Client: The target is the DUF1311 domain-containing protein from Sinirhodobacter populi: MERLRWPDCPPAPDPVESCLAQIDRACREIAFCELADVIAGSRITALRKALSHCREEERRDTGAGDLDSRTVEAELASLEQTLPLEQAYRADQRDLAIARLTEAQNRLRGGCTAEAEMNETLKSRVRAALTISAAEMVAISRDRAVARVAQIW

The starting minibinder is: MKYEGFSADELIDLVYEQMDKFEKAIKNPEKPDFGVLIDYANEIIALIIQLLIEKARTTDPEERERIEKAIKDGSKLLSNAGRIYIEEARKR

The two are predicted to dock like this:
Amino acid sequence: MERLRWPDCPPAPDPVESCLAQIDRACREIAFCELADVIAGSRITALRKALSHCREEERRDTGAGDLDSRTVEAELASLEQTLPLEQAYRADQRDLAIARLTEAQNRLRGGCTAEAEMNETLKSRVRAALTISAAEMVAISRDRAVARVAQIW
Amino acid sequence: MKYEGFSADELIDLVYEQMDKFEKAIKNPEKPDFGVLIDYANEIIALIIQLLIEKARTTDPEERERIEKAIKDGSKLLSNAGRIYIEEARKR
Repeated sequence: MERLRWPDCPPAPDPVESCLAQIDRACREIAFCELADVIAGSRITALRKALSHCREEERRDTGAGDLDSRTVEAELASLEQTLPLEQAYRADQRDLAIARLTEAQNRLRGGCTAEAEMNETLKSRVRAALTISAAEMVAISRDRAVARVAQIW
Repeated sequence: MKYEGFSADELIDLVYEQMDKFEKAIKNPEKPDFGVLIDYANEIIALIIQLLIEKARTTDPEERERIEKAIKDGSKLLSNAGRIYIEEARKR
């Protein structure tokens, strides 16, 4: 009876490329936590403007009643009730992503013993990845989001 | 308001169109453009607000159900945007 043999494992992924992929994933996670906060803020802002608009129209048309403004006000109240819990959840997720970023950067820094053997493109990617600051990333993402909200509203 | 005067069916068609654009942009393997994502999200927000108003106004239960589904789908997408992206990144 022939014994089954496990084939040799495929070559391990390049440790440098693995760290670079982990850094990229962590940066994307941080960025999308910031995006979710911006979207939540935009929802609140839009509802407040819609409420003001509905109330103004209802004052101008005394026969219109207040169904529209009551509907918008109820949705705004509901969202404001849940927002602190969602913000806390996203803050925790952001902290975890920052920790993963730091950990991957440390592994990349500690594992880069043969830098002279890397081509210049890879060296440049490693240098860029090691210089990423989570605080600067958050600040840049928030600045872009604020400019967009201001332009639309 | 931007979508004031649109029919419920027009609003539903538009919100699903914007949701498709948003999902495609957030799942793009290239670096996402946050300005574009925010623009799509703001359109979805405006459509959902008008759909909320139309839901309150309608007397047709089948129309109300279609409106409710569109609001639910759009709101879920907006609330889950970061989670969707994180899940796609983990597959890489």

Consultant: Every structure and effect here comes from comparing computed models, not from measurement.

Client: Round 1 is A41Y/S75E. Binder Ala41 rests against target Ile39, and Ser75 grazes target Arg43. Which is predicted to bind more tightly, variant or parent?

Consultant: The parent, by far. The variant has no reliable pose. Tyrosine may be too large for alanine's space, though either substitution could be responsible.

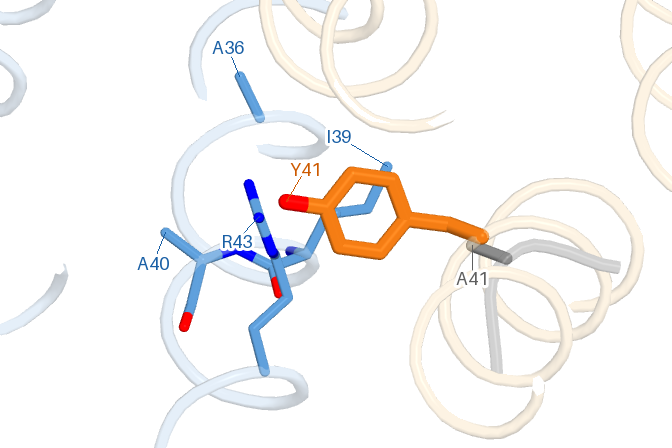
A41Y overlaid on the parent's pose near target Ile39 and Arg43, with the old side chain gray, the new orange and target residues blue. Only one of the repeated predictions is pictured each time, with dashes for its possible hydrogen bonds; only those that persist from model to model count as bonds in the text.

Client: Next, F22Q/Y85F. Binder Phe22 touches target Ile39; Tyr85 lies against target Arg28 and Phe32, hydrogen-bonding to the arginine. Harmful or helpful?

Consultant: Neither, by prediction, so the parent stays. Gln22 hardly reaches Ile39, while Phe85 meets target Phe32 and Leu35. The tyrosine hydroxyl seems dispensable.

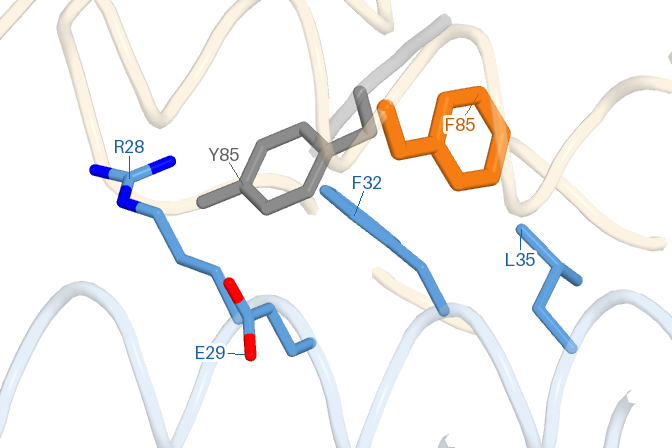
Y85F with target Arg28, Phe32 and Leu35.

Client: In I45R/A56E, binder Ile45 starts against target Ser42 and Arg43, and Ala56 against target Leu67 and Thr71. Enhancing, neutral or detrimental?

Consultant: Strongly detrimental in the prediction, with no dependable pose. Both put charge into packed positions, and Arg45 could repel Arg43.

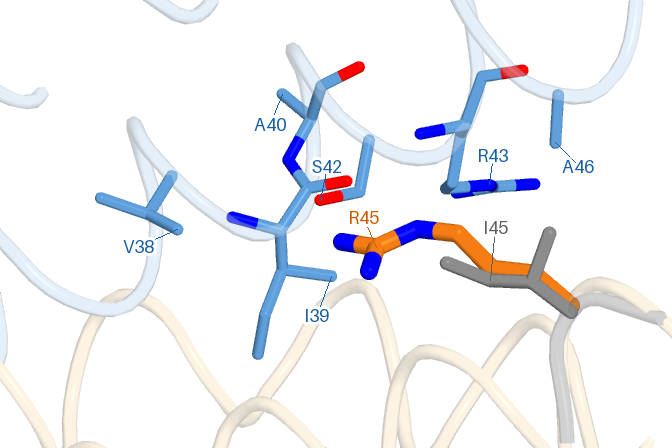
I45R overlaid on the parent's pose near target Ser42 and Arg43.

Client: Y85W/R90G changes that tyrosine and binder Arg90, which pairs with target Glu29 but sits near target Arg25 and Arg100. A weaker or stronger partner?

Consultant: Apparently neither, in the model. Trp85 covers target Arg28, Ala31 and Phe32, while Gly90 makes no lasting contact. Losing attraction and repulsion together may balance out.

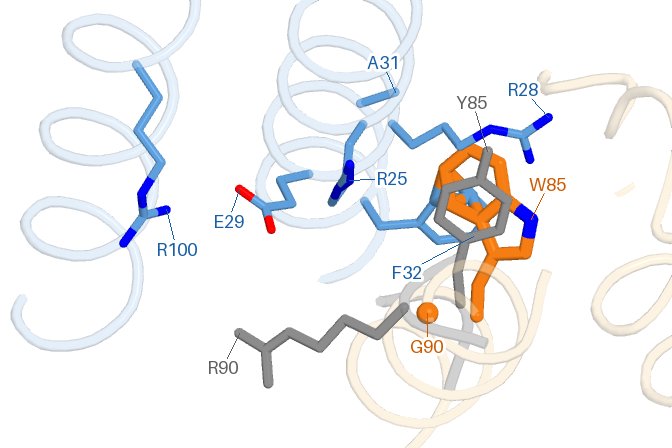
Y85W/R90G with target Arg25, Arg28, Glu29, Phe32 and Arg100.

Client: For L37R/D39E, binder Leu37 contacts target Phe32 and Leu35, and Asp39 forms a salt bridge with target Arg148. Which design should bind more tightly?

Consultant: The parent, by a wide predicted margin. Neither new residue keeps a steady contact, and binder Phe34 loses target Ala31. Arginine probably suits that hydrophobic patch poorly.

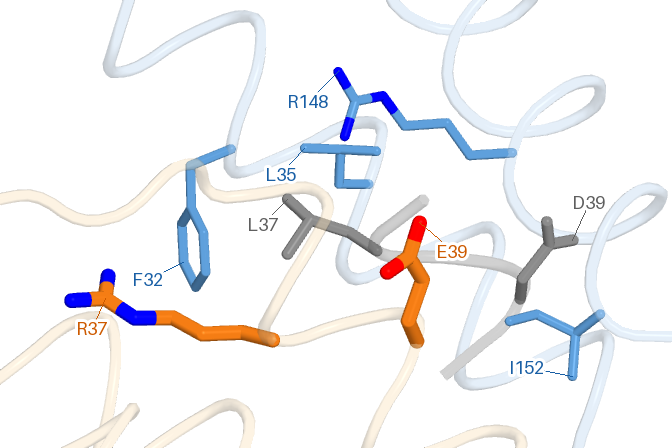
L37R/D39E with target Phe32, Leu35 and Arg148.

Client: Then N42L/S75N. Binder Asn42 hydrogen-bonds to target Ser42 and touches target Ile152; Ser75 just brushes target Arg43. Does this hurt or help?

Consultant: It is predicted to help, and becomes the parent. Leu42 nestles against target Val149, Ile152 and Trp153, while Asn75 hydrogen-bonds to target Arg43 and Glu75. Both nonpolar burial and the new bonds could contribute.

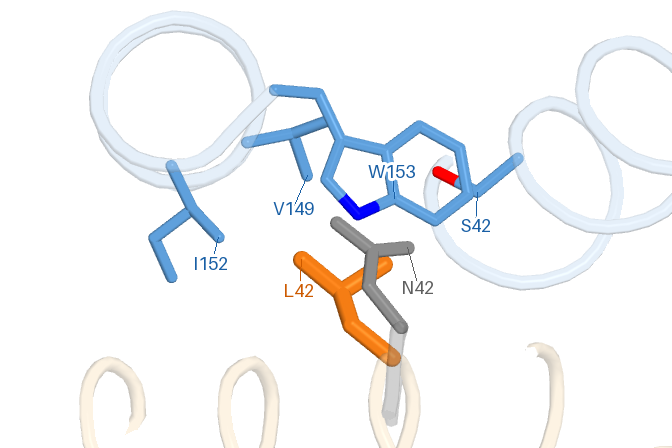
N42L with target Ser42, Val149, Ile152 and Trp153.

Client: With I38K/A41F, binder Ile38 starts against target Leu35, Arg148 and Val149, and Ala41 against target Ile39. How would you classify the effect?

Consultant: As severely detrimental to predicted affinity. Lys38 bonds to target Arg144's backbone and Phe41 reaches target Phe32, Leu35 and Ile39, but binder Phe22, Leu37 and Ile49 lose contacts. Bulk at 41 may wedge the surfaces apart, and lysine may dislike neighboring Arg148.

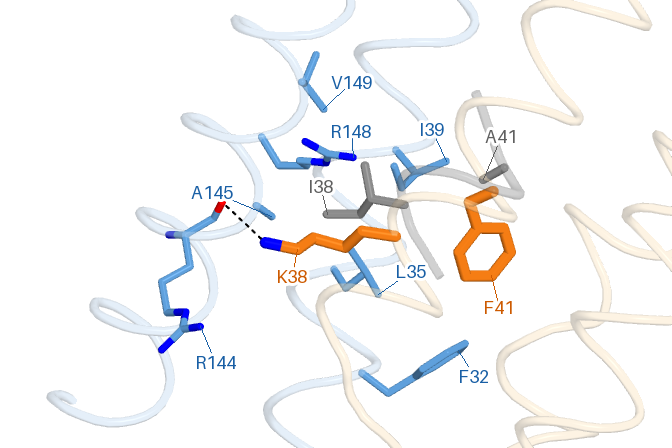
I38K/A41F with target Phe32, Leu35, Ile39, Arg144 and Arg148.

Client: F34L/L52R replaces binder Phe34, on target Ala31, Phe32 and Leu35, and Leu52, on target Thr71 and Glu75. Weaker or stronger?

Consultant: Weaker, the model suggests. Arg52 forms a salt bridge with Glu75, but Leu34 loses Phe32 and binder Ile38 loses packing. The new charge pairing seemingly cannot replace that fit.

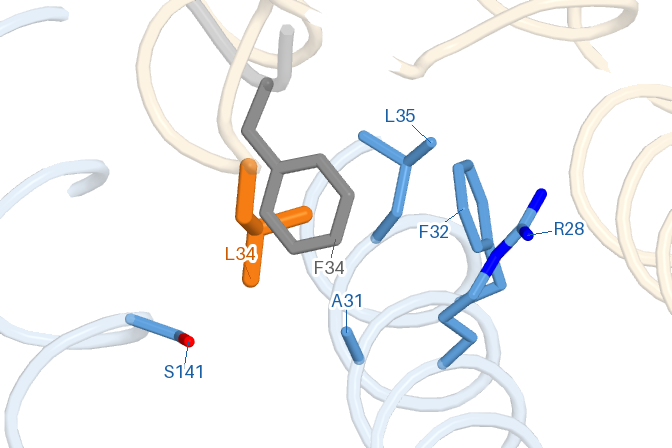
F34L with target Ala31, Phe32, Leu35 and Ser141.

Client: Now L42N/R57K. Binder Leu42 contacts target Val149, Ile152 and Trp153; Arg57 pairs with target Asp68. Does variant or parent bind better?

Consultant: The prediction favors the parent. Asn42 retains only Ile152, and Lys57 scarcely reaches Asp68. Either loss could matter.

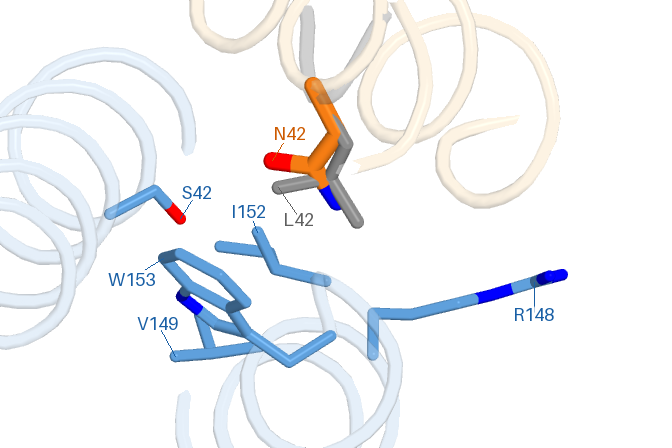
L42N with target Val149, Ile152 and Trp153.

Client: L42K/I45V changes the same leucine, plus binder Ile45 on target Ser42 and Arg43. Harmful or helpful?

Consultant: Neither, computationally, so the parent stands. Lys42 keeps target Ile152 and Trp153, and Val45 also meets Trp153. Lysine's long hydrocarbon stem may substitute for leucine.

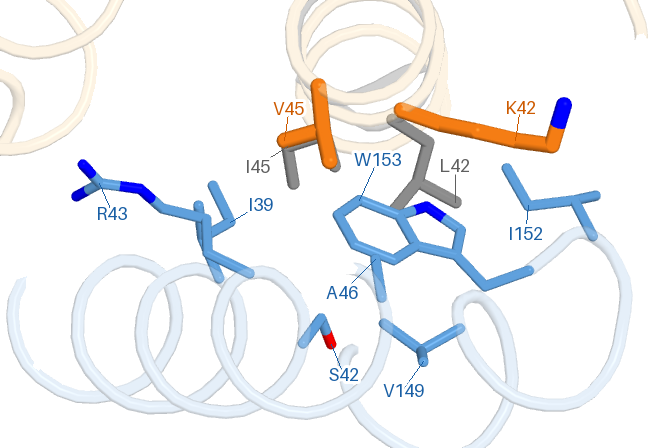
L42K/I45V with target Ser42, Arg43, Ile152 and Trp153.

Client: In A56M/L78V, binder Ala56 sits on target Leu67 and Thr71, and Leu78 on target Arg43. What is the effect on affinity?

Consultant: A large predicted loss. Met56 keeps the same partners and Val78 shifts to target Ile39, while binder Asn75 loses its bond to target Glu75. Position 56 may lack room, though the contacts leave the size of the drop unexplained.

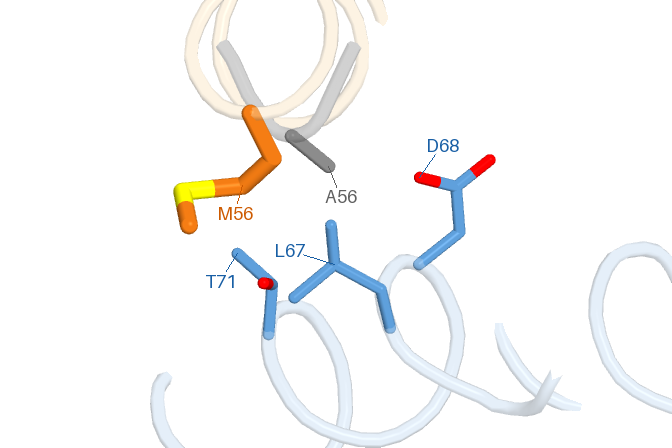
A56M with target Leu67, Asp68 and Thr71.

Client: For M1Q/R83K, binder Met1 touches target His53, and Arg83 touches target Tyr89. A weaker or stronger partner?

Consultant: Stronger, as modelled, and it becomes the parent. Gln1 has no persistent contact and Lys83 stays on Tyr89, so the contacts don't explain the gain.

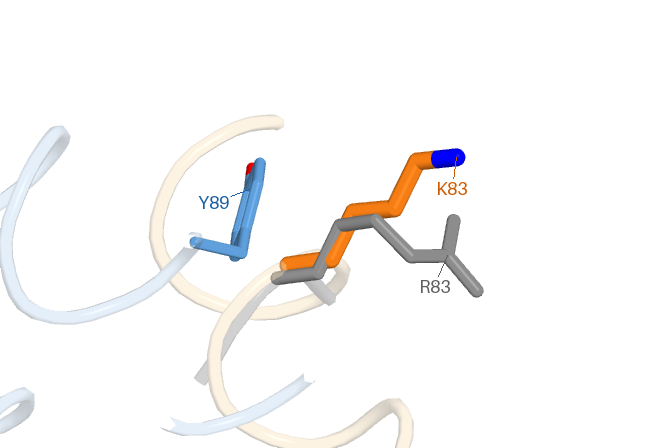
R83K with target Tyr89.

Client: Next is D39E/G82P. Binder Asp39 pairs with target Arg148 and touches target Ile152; Gly82 skims target Phe32. Which design binds more tightly?

Consultant: The variant is predicted to, and is carried forward. Glu39 keeps both contacts, while Pro82 meets target Phe32, Ala36 and Arg90, plausibly filling a gap. Glutamate's tolerance here also points toward Arg37 as round 5's problem.

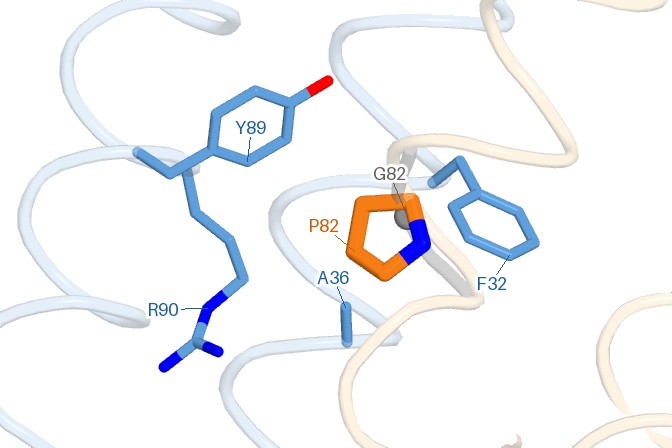
G82P with target Phe32, Ala36, Tyr89 and Arg90.

Client: K55S/Y85H alters binder Lys55, which grazes target Thr71, and Tyr85, now on target Arg28, Glu29 and Phe32. Does it help or harm?

Consultant: It harms predicted binding. Ser55 loses contact; His85 hydrogen-bonds to Arg28 and keeps Phe32 but leaves Glu29. Since phenylalanine and tryptophan were tolerated, histidine may be too small or polar.

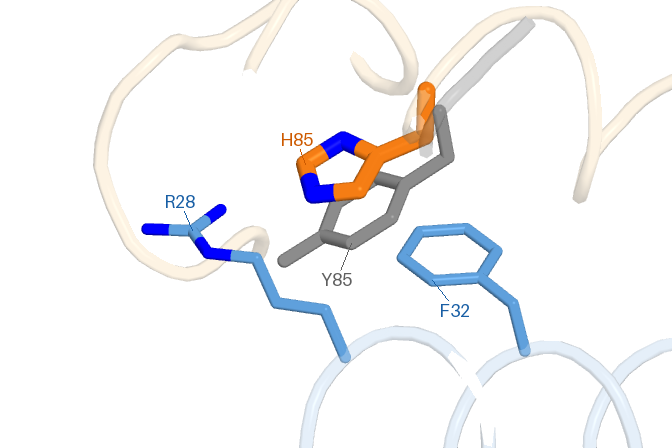
Y85H with target Arg28 and Phe32, the parent overlaid on the new pose.

Client: In L52F/A81T, binder Leu52 lies on target Thr71 and Glu75, and Ala81 on target Phe32. Enhancing, neutral or detrimental?

Consultant: Detrimental, the model indicates. Both keep their partners, but binder Ile53 loses target Asp68, and Ala56 loses target Leu67 and Thr71. The larger ring may lift that end of the helix.

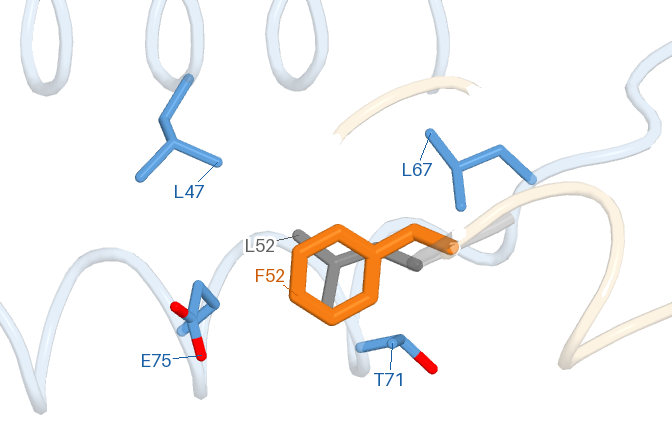
L52F with target Leu67, Thr71 and Glu75.

Client: With I26V/P29S, binder Ile26 touches target Phe32, and Pro29's backbone hydrogen-bonds to target Arg28. Weaker or stronger?

Consultant: Predicted binding is about equal, so the parent remains. Both contacts survive, presumably because valine is still hydrophobic and the backbone bond needs no proline.

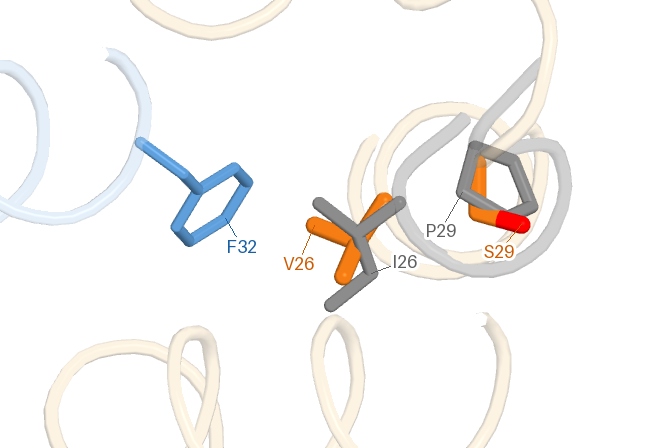
I26V/P29S with target Phe32.

Client: Then N75D/L78Y. Binder Asn75 bonds to target Arg43 and Glu75, and Leu78 leans on Arg43. Which design is favored?

Consultant: The parent has the better predicted binding. Asp75 forms a salt bridge with Arg43 but loses Glu75, while Tyr78 touches target Ile39 and Arg43. An amide can bond to both charges, whereas aspartate probably repels the glutamate.

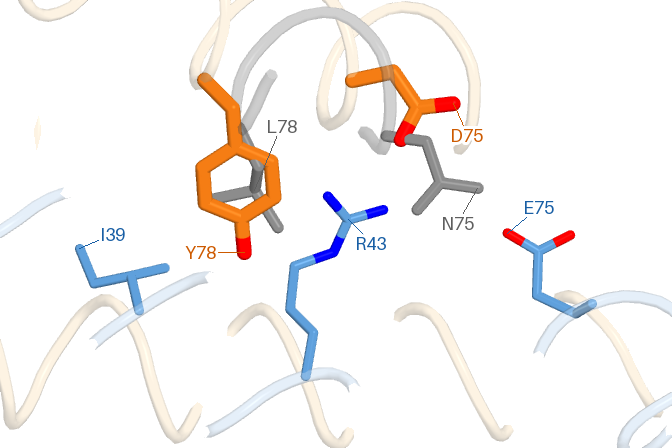
N75D/L78Y with target Ile39, Arg43 and Glu75.

Client: L52F/I71K changes binder Leu52, on target Thr71 and Glu75, and Ile71, which hardly touches that glutamate. Harmful or helpful?

Consultant: Very harmful, by prediction. The pose shifts: Phe52 moves to target Cys54, Asp68 and Val72, Lys71 finds no steady partner, and binder Ile26, Phe34 and Leu37 lose target Phe32. Lys71 may compound a poor phenylalanine fit, perhaps by disturbing the binder's own packing.

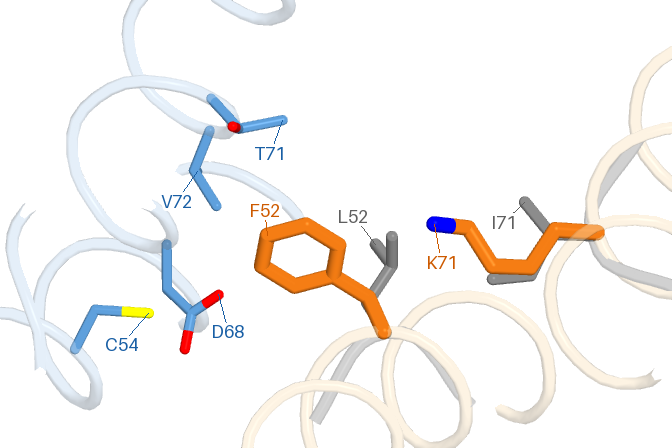
L52F/I71K with target Cys54, Asp68 and Val72, the parent overlaid on the new pose.

Client: Which design is best overall?

Consultant: The one carrying M1Q/D39E/N42L/S75N/G82P/R83K, predicted to bind far better than the start: QKYEGFSADELIDLVYEQMDKFEKAIKNPEKPDFGVLIEYALEIIALIIQLLIEKARTTDPEERERIEKAIKDGNKLLSNAPKIYIEEARKR

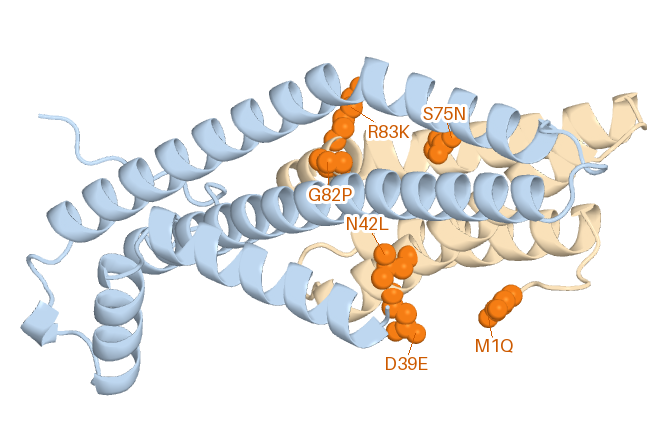
The final complex, target pale blue and binder pale orange, with changed side chains as orange spheres.

Client: What does this target want from a binder?

Consultant: The predictions favor hydrophobic cover around target Phe32 and Leu35, from binder Phe34, Leu37, Ile38, Pro82 and a large aromatic at 85. Along the binder's second helix, they favor leucine at 42 against target Val149, Ile152 and Trp153, though lysine is tolerated; aliphatic residues at 45, 49 and 52; and alanine at 41 and 56.

The favored polar contacts are an acid at binder 39 for target Arg148, Arg57 for target Asp68, and neutral Asn75 between target Arg43 and Glu75. Avoid bulk at binder 41, 52 and 56, positive charge at 37, 38 and 45, and acid at 75. Because substitutions came in pairs, each individual preference remains an inference.